# Sequence changes in a minibinder against a Pseudomonas phage tail protein

The target is a phage tail protein from Pseudomonas, possibly a single domain of it.

Target sequence: MVDSRAAMTSSAHICYNSKRFSLTLSDIAKHLRENSSWHVSVTEWSGYGTVVPQLLVQTPIPFLIQIEDDPDWVPGEIQEIIEWEDLDPNSDIAQRIAQCDARLAVQSTTTDQVINDGSSITVSTLGTAIDPSNFEISDVLIVLCRKIEGVIHDCVNGGVTVR

Starting binder sequence: MPRLVVEILRVSPRTYQVVARDADTGEVKGAGFVYFPEDVAPDLSEEEREALAERRPVTVVVTAEEVAVRPRRR

Structure prediction before any mutation:
């Protein structure tokens, strides 16, 4: 039985101000390659009418990173986090959110369960609990988050933090 | 046409996490975030829409022919 702390589909958004910090997937890939031993490659989310470039980071539990910066959607949604997570609108964290207009969207995958040996196929579901300590790679991302003065929204547990 | 198992979860106010797998092999064919779950699962039931609104995951089976390949919004 899967332990609730072992969720493989964890996701987080690192919200930032794109007017102050220019960031590309190439910048992120360079950061990851310089600060870890993991392989980083470019892939695409393309199955449903939109082509979104992503980084695939090969760790024991792989994860994907994409940049979301659509000005017609992303800034408004980031502002809605204040109500979504019941934050004090007068707090310092809410004031930082108010300055954000872009985000890194990070998703852990369950690719370690895709083994087809003719007898079974392992499929995991989104939102099933997978150990949040899968954020071992997050230390490298936390360094990046500090460089861009990002605000981390933990999409699974609801936390909004500055690291 | 291959069938896909599509898992969807609302992860922020207007964004849904998606993983799509080949129904026969379990191979991940795509994963990412969408603004409209209908872009990956066009025939969600009312119960499935309610589950998403309540931050409960939804799993549907679709075929490539059932999924319109067009953006709804950027």
């Amino acid at each position: 039985m899967v332990d609730s702390r072992a969720a493989m589909t964890s996701s987080a958004h690192i919200c930032y101000n794109s007017k102050r910090f220019s960031l590309t997937l190439s910048d992120i890939a360079k950061h990851l390659r310089e600060n870890s031993s993991w392989h980083v490659s470019v892939t695409e989310w393309s199955g449903y009418g939109t082509v979104v470039p992503q980084l695939l980071v090969q760790t024991p539990i792989p994860f994907l990173i994409q940049i979301e910066d659509d000005p017609d959607w992303v800034p408004g949604e980031i502002q809605e986090i204040i109500e979504w997570e019941d934050l004090d609108p007068n707090s310092d964290i809410a004031q930082r959110i108010a300055q954000c207009d872009a985000r890194l969207a990070v998703q852990s995958t369950t690719t370690d369960q895709v083994i087809n040996d003719g007898s079974s196929i392992t499929v995991s579901t989104l939102g099933t609990a997978i150990d949040p300590s899968n954020f071992e790679i997050s230390d490298v991302l936390i360094v990046l988050c500090r460089k861009i003065e990002g605000v981390i929204h933990d999409c699974v547990n609801g936390g909004v933090t500055v690291r | 046409m291959p069938r896909l198992v599509v898992e969807i979860l609302r992860v922020s106010p207007r964004t849904y996490q998606v993983v799509a797998r080949d129904a026969d092999t379990g191979e991940v064919k795509g994963a990412g975030f969408v603004y409209f779950p209908e872009d990956v699962a066009p025939d969600l039931s009312e119960e499935e829409r309610e589950a998403l609104a309540e931050r409960r995951p939804v799993t549907v089976v679709v075929t490539a022919e059932e999924v319109a390949v067009r953006p709804r919004r950027r």

Every structure here is predicted, and every statement about binding is inferred from those structures rather than measured.

## Round 1: S12D and Y35L

In the starting binder, strand residue Ser12 hydrogen-bonds to target Glu77, and loop residue Tyr35 packs against target Trp73. The calculation strongly disfavors the pair of changes, and the starting design remains the incumbent. The variant cannot be placed reliably on the target. Aspartate may repel Glu77, and leucine gives up an aromatic contact, but the two effects cannot be separated.

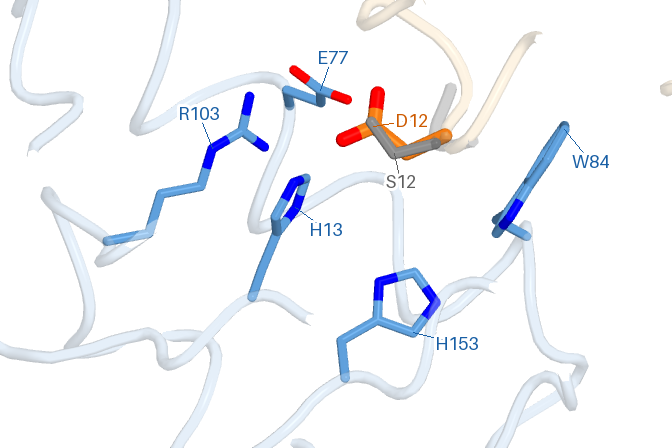
S12D laid onto the earlier pose near target Glu77 and Arg103, with the old side chain gray, the new one orange and target residues blue. Dashes in these pictures mark polar contacts in a single prediction; only those that persist from model to model count as bonds in the text.

## Round 2: E7S

Glu7, in the binder's first strand, hydrogen-bonds to the backbone of target Thr125 and lies against Thr125 and Leu126. The variant ranks better and becomes the incumbent. Ser7 makes no lasting contact, and the binder shifts. It loses packing on Leu126, while its Ser12 gains a hydrogen bond to target Arg103, its Arg14 a salt bridge to Glu77, and its Arg21 a contact with Val114. The shorter side chain may permit a better seating.

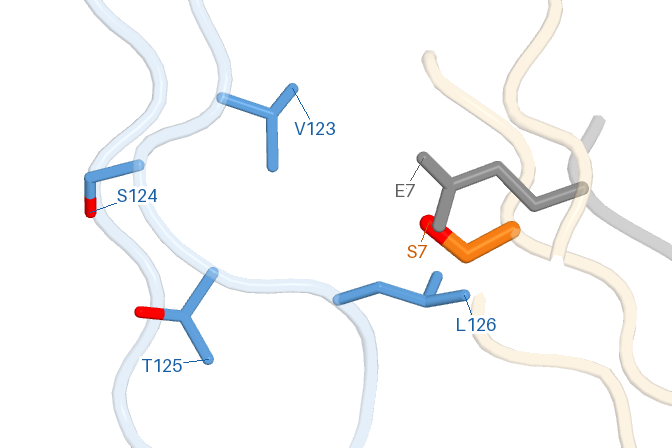
E7S beside target Val123, Thr125 and Leu126.

## Round 3: Q17R

Gln17, in the binder's second strand, rests on target Gln107. With arginine here, the design is much less likely to bind, by the model, and the change is dropped. No dependable pose emerges, perhaps because the site cannot accommodate a longer, charged side chain.

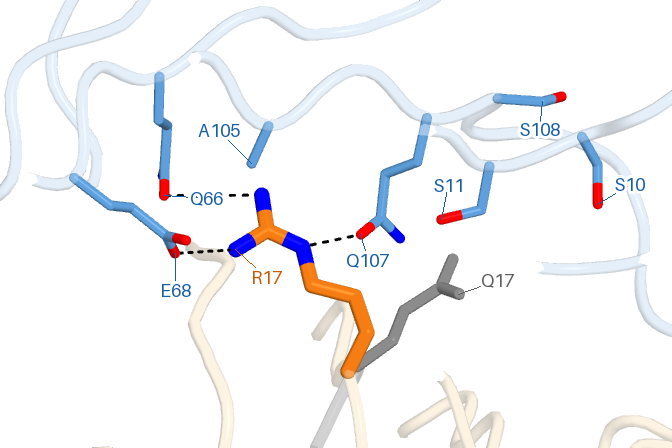
Q17R with target Ser11, Gln66, Glu68 and Gln107.

## Round 4: P57G

Binder Pro57 sits in a loop and has no persistent contact with the target. The modelled interface deteriorates sharply, so proline stays. Gly57 makes no lasting contact either, yet the pose shifts. Direct contacts do not explain the result; glycine may loosen a loop that proline holds in shape.

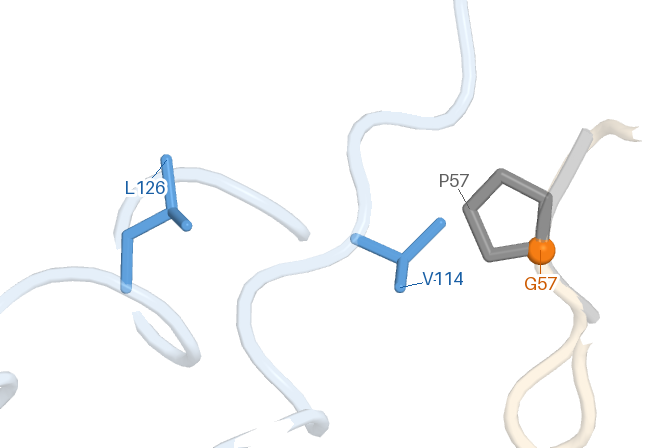
P57G with target Val114 and Leu126.

## Round 5: T15Y

Thr15, in the binder's second strand, hydrogen-bonds to target Glu77 and Arg103. This change is expected to hurt and is not kept. Tyr15 packs on Arg103 but forms neither bond, and the bond from binder Ser12 to Arg103 also disappears. A bulky ring seems a poor substitute for a small hydroxyl side chain between these charges.

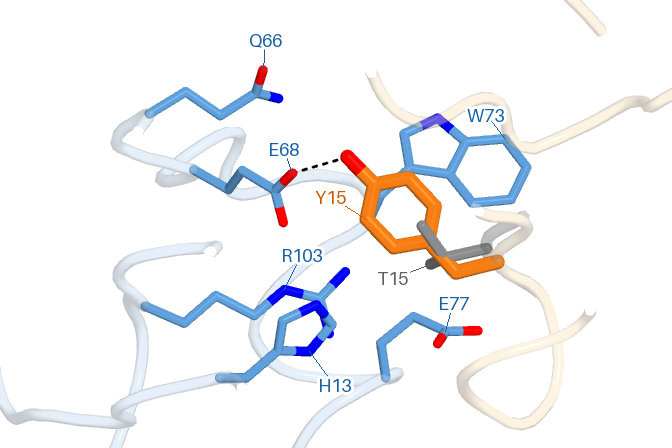
T15Y among target Trp73, Glu77 and Arg103.

## Round 6: Q17M

Methionine replaces binder Gln17, which packs on target Gln107. The variant ranks worse, leaving the incumbent in place. Met17 retains that packing, and binder Val69 reaches target Trp45 and Tyr48, but binder Ser12 loses its bond to Arg103. Taken with the arginine result, this suggests a preference for a neutral amide, which in the starting design could hydrogen-bond to target Ser11.

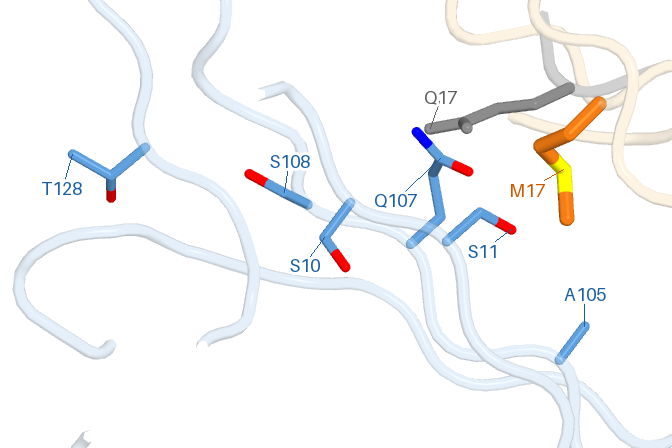
Q17M near target Ser11, Ala105 and Gln107.

## Round 7: S12A

Binder Ser12 hydrogen-bonds to target Glu77 and Arg103. The calculation favors alanine, and this variant takes over as the incumbent. Ala12 simply packs on Glu77. Binder Arg14 loses its salt bridge to that residue, while binder Phe36 gains contact with target Trp73, and binder Pro57 with Met8. The serine's bonds appear dispensable, and small size may matter more than polarity here.

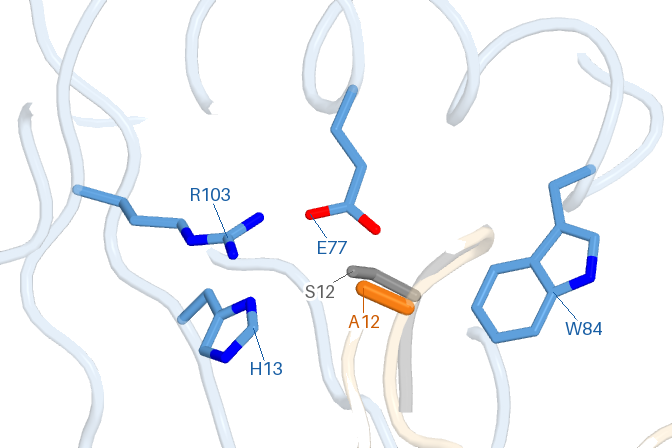
S12A beside target His13, Glu77 and Arg103.

## Round 8: Y35A

The binder's Tyr35 lies against target Trp73. Trimming it to alanine is expected to hurt greatly, and the incumbent stands. The model finds no convincing placement. Because this change is made alone, it points to the aromatic ring as an anchor and suggests that Y35L could have sufficed for the outcome of round 1.

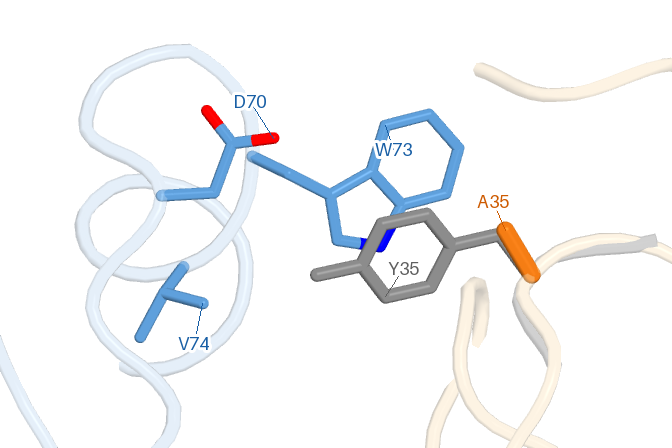
Y35A laid onto the earlier pose, with target Asp70, Trp73 and Val74.

## Round 9: V5T

Val5, in the binder's first strand, packs on target Val114 and Val123. The ranking is essentially unchanged, and valine is retained. Thr5 has no steady contact, and the binder also loses its Arg21 contact with target Val114, its Asp24 bond to Asn116 and its Val61 contact with Ile121. This edge of the interface apparently contributes little.

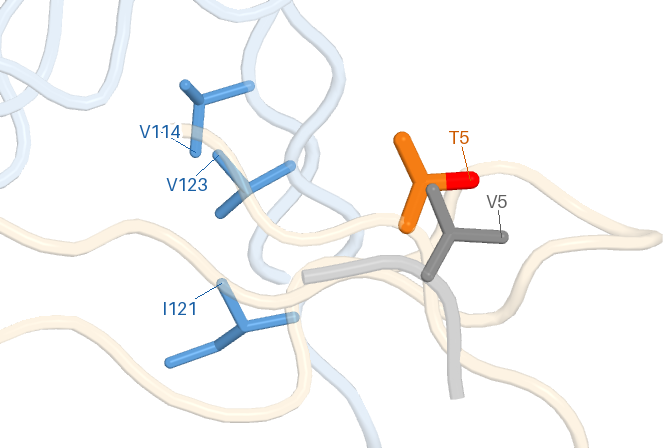
V5T facing target Val114, Ile121 and Val123.

## Round 10: P13I and P57E

Both changes remove binder loop prolines: Pro13 packs on target Glu77, Glu80 and Trp84, and Pro57 now touches target Ser4, Arg5 and Met8. The variant ranks far worse and is set aside. It has no reliable pose. Lost packing or lost rigidity in either loop could be responsible.

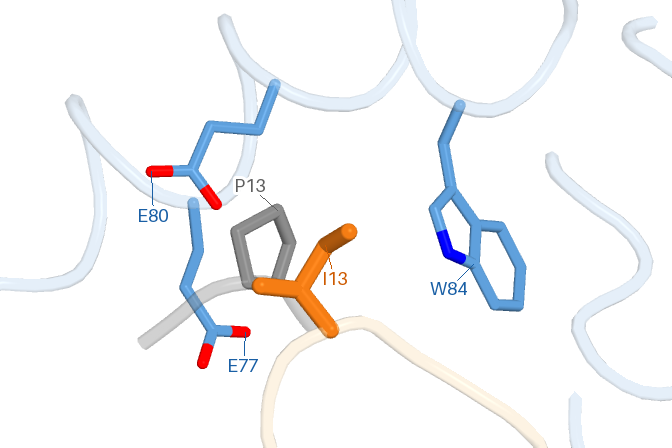
P13I against target Glu77, Glu80 and Trp84.

## Round 11: A23R and D39Y

In the binder's loops, Ala23 grazes target Val114, Asn116 and Ile121, and Asp39 only brushes target Tyr48. By the model, binding becomes far less likely, so neither change is kept. The binder's position is no longer well defined. Either larger side chain might crowd the interface, but such faint original contacts offer little explanation.

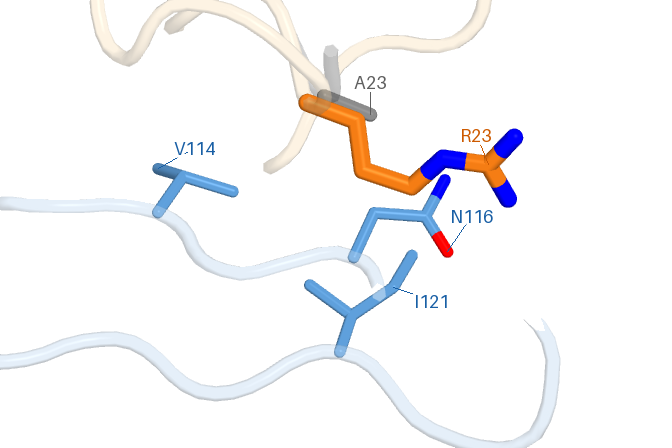
A23R laid onto the earlier pose, near target Val114, Asn116 and Ile121.

## Round 12: P13S and R73H

Binder Pro13 rests on target Glu77, Glu80 and Trp84, whereas Arg73, near the binder's C-terminus, has no stable contact. The pair is disfavored by the calculation and discarded. Ser13 hydrogen-bonds to Glu80 and, through its backbone, to Glu77, but no longer packs on Trp84. His73 skims target Asp70, while binder Arg74 loses its salt bridge there and binder Phe36 leaves Trp73. Proline's fit against Trp84 may be worth more than the new bonds, although neither change is isolated.

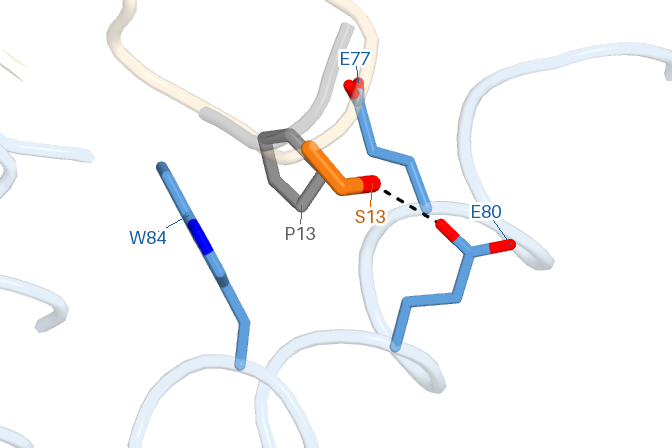
P13S with target Glu77, Glu80 and Trp84.

## Round 13: E48D

Glu48 lies in the binder's helix and makes no regular contact with the target. The calculation is indifferent to the change, and the incumbent is kept. Asp48 likewise stays clear. Elsewhere, binder Thr15 and Gln17 gain hydrogen bonds to target Trp73 and Ser11, respectively, while binder Phe36 and Pro57 lose contacts. Little effect is consistent with a conservative change away from the interface.

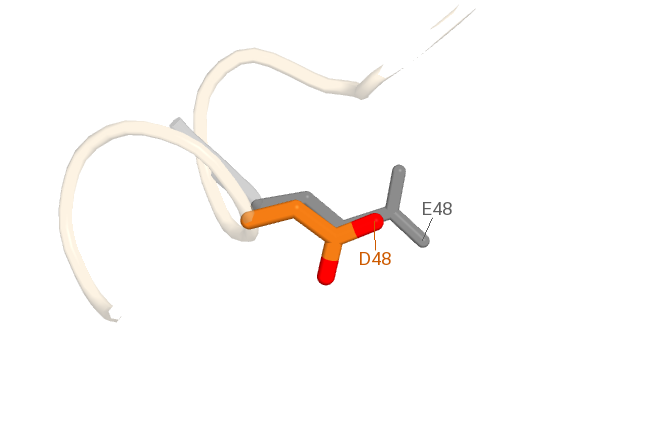
E48D, with no target residue near enough to be drawn.

## Round 14: E48D and R70A

Binder Glu48, which is off the interface, changes together with loop residue Arg70, which lightly touches target Gly49. The modelled interface improves, and both changes enter the new incumbent. Asp48 remains out of contact, while Ala70 packs on target Thr50. Binder Val11 gains target His13, binder Gln17 bonds to Ser11, and binder Val28 replaces Val18 against Trp45, though the salt bridge from binder Arg74 to Asp70 is lost. Since E48D alone was neutral, R70A probably supplies the gain, perhaps by letting the loop lie closer to the target.

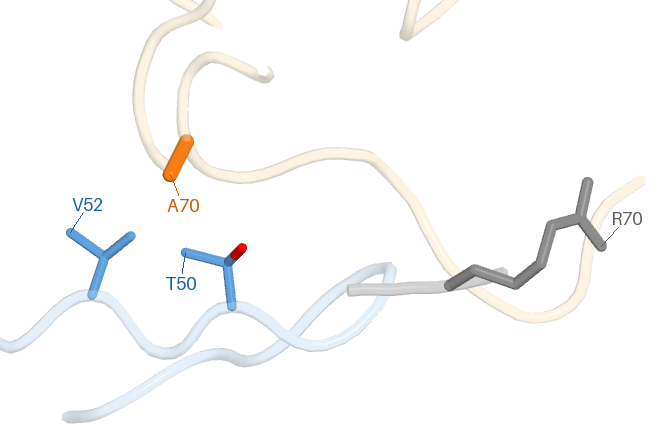
R70A beside target Thr50 and Val52, with the old binder laid onto the new pose.

## Round 15: V11I and A31L

Binder Val11 packs on target His13 and Cys155. Ala31, in the binder's third strand, packs on target Trp45 and hydrogen-bonds through its backbone to Gln54. The variant is less likely to bind, by the model, and is not adopted. Ile11 keeps Cys155 but trades His13 for Ser11, and Leu31 meets Leu64 and Thr109 in place of alanine's partners. Binder Gln17 loses its contacts with target Ser11 and Gln107. Extra bulk at either position may unseat the strands.

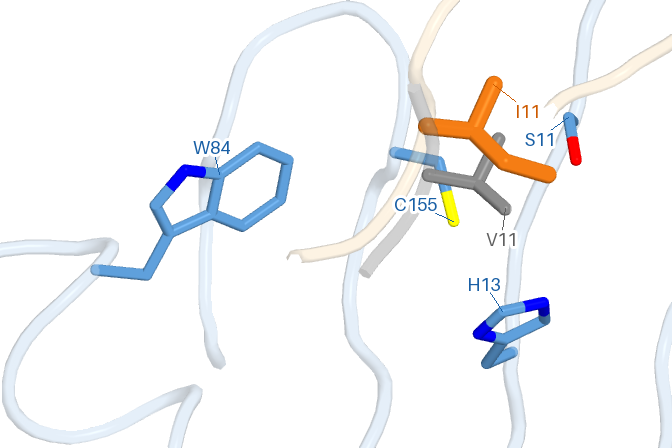
V11I among target Ser11, His13 and Cys155.

## Round 16: Y35A

Binder Tyr35, still packed on target Trp73, is replaced by alanine in the current incumbent. The calculation heavily disfavors the variant, and tyrosine stays. As in round 8, no trustworthy pose results, suggesting that the contacts gained since then cannot make up for the ring.

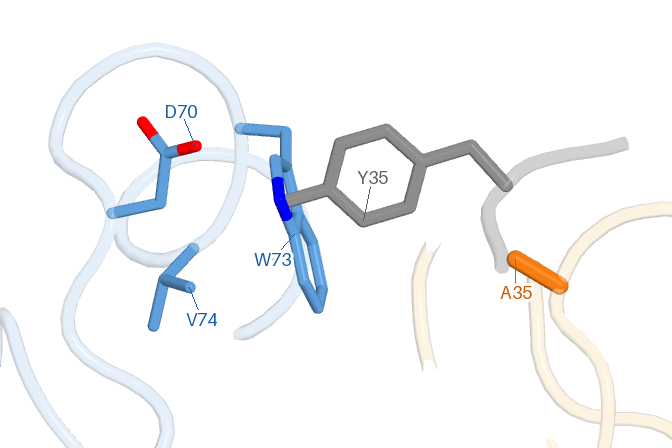
Y35A laid onto the earlier pose, beside target Asp70, Trp73 and Val74.

## Final design and the target's preferences

The best design is the incumbent from round 14, carrying E7S, S12A, E48D and R70A. It ranks far better than the starting design, and its interface is predicted with confidence.

Final binder sequence: MPRLVVSILRVAPRTYQVVARDADTGEVKGAGFVYFPEDVAPDLSEEDREALAERRPVTVVVTAEEVAVAPRRR

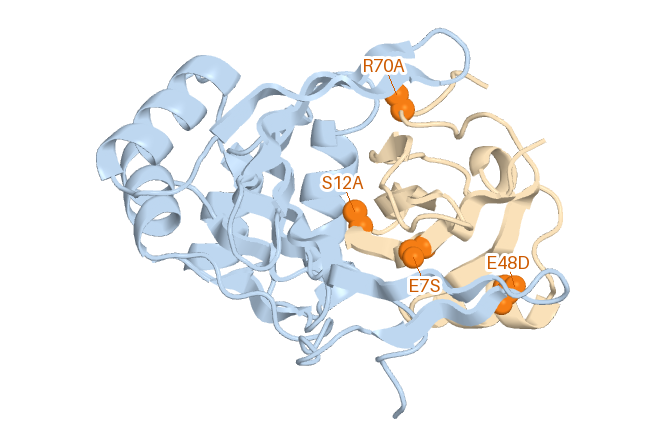
The final complex, with the target pale blue, the binder pale orange and the side chains that differ from the start as orange spheres.

The predictions favor a binder that engages the target's Trp73 and its Glu77, Glu80 and Trp84 patch. Binder position 35 appears to need an aromatic ring against Trp73, with Phe36 alongside. Thr15 supplies a small hydrogen-bonding side chain for target Glu77 and Arg103, and position 17 does best with glutamine, facing target Ser11 and Gln107. Binder Pro13 packs on Trp84, while binder Arg14 and Arg55, never varied, form salt bridges to target Glu80 and Glu85.

Around this core, the calculation prefers small residues: serine at binder position 7, alanine at 12 and probably alanine at 70, where the C-terminal loop lies along target Trp45, Tyr48 and Thr50. Positions 5 and 48 tolerate the conservative changes tried. The predictions argue against removing the ring at 35, putting a bulky ring at 15, placing arginine or methionine at 17, or loosening Pro57 to glycine. Less certainly, because these changes came only in pairs, they also discourage aspartate at 12, replacing Pro13, and added bulk at 11, 23, 31 or 39.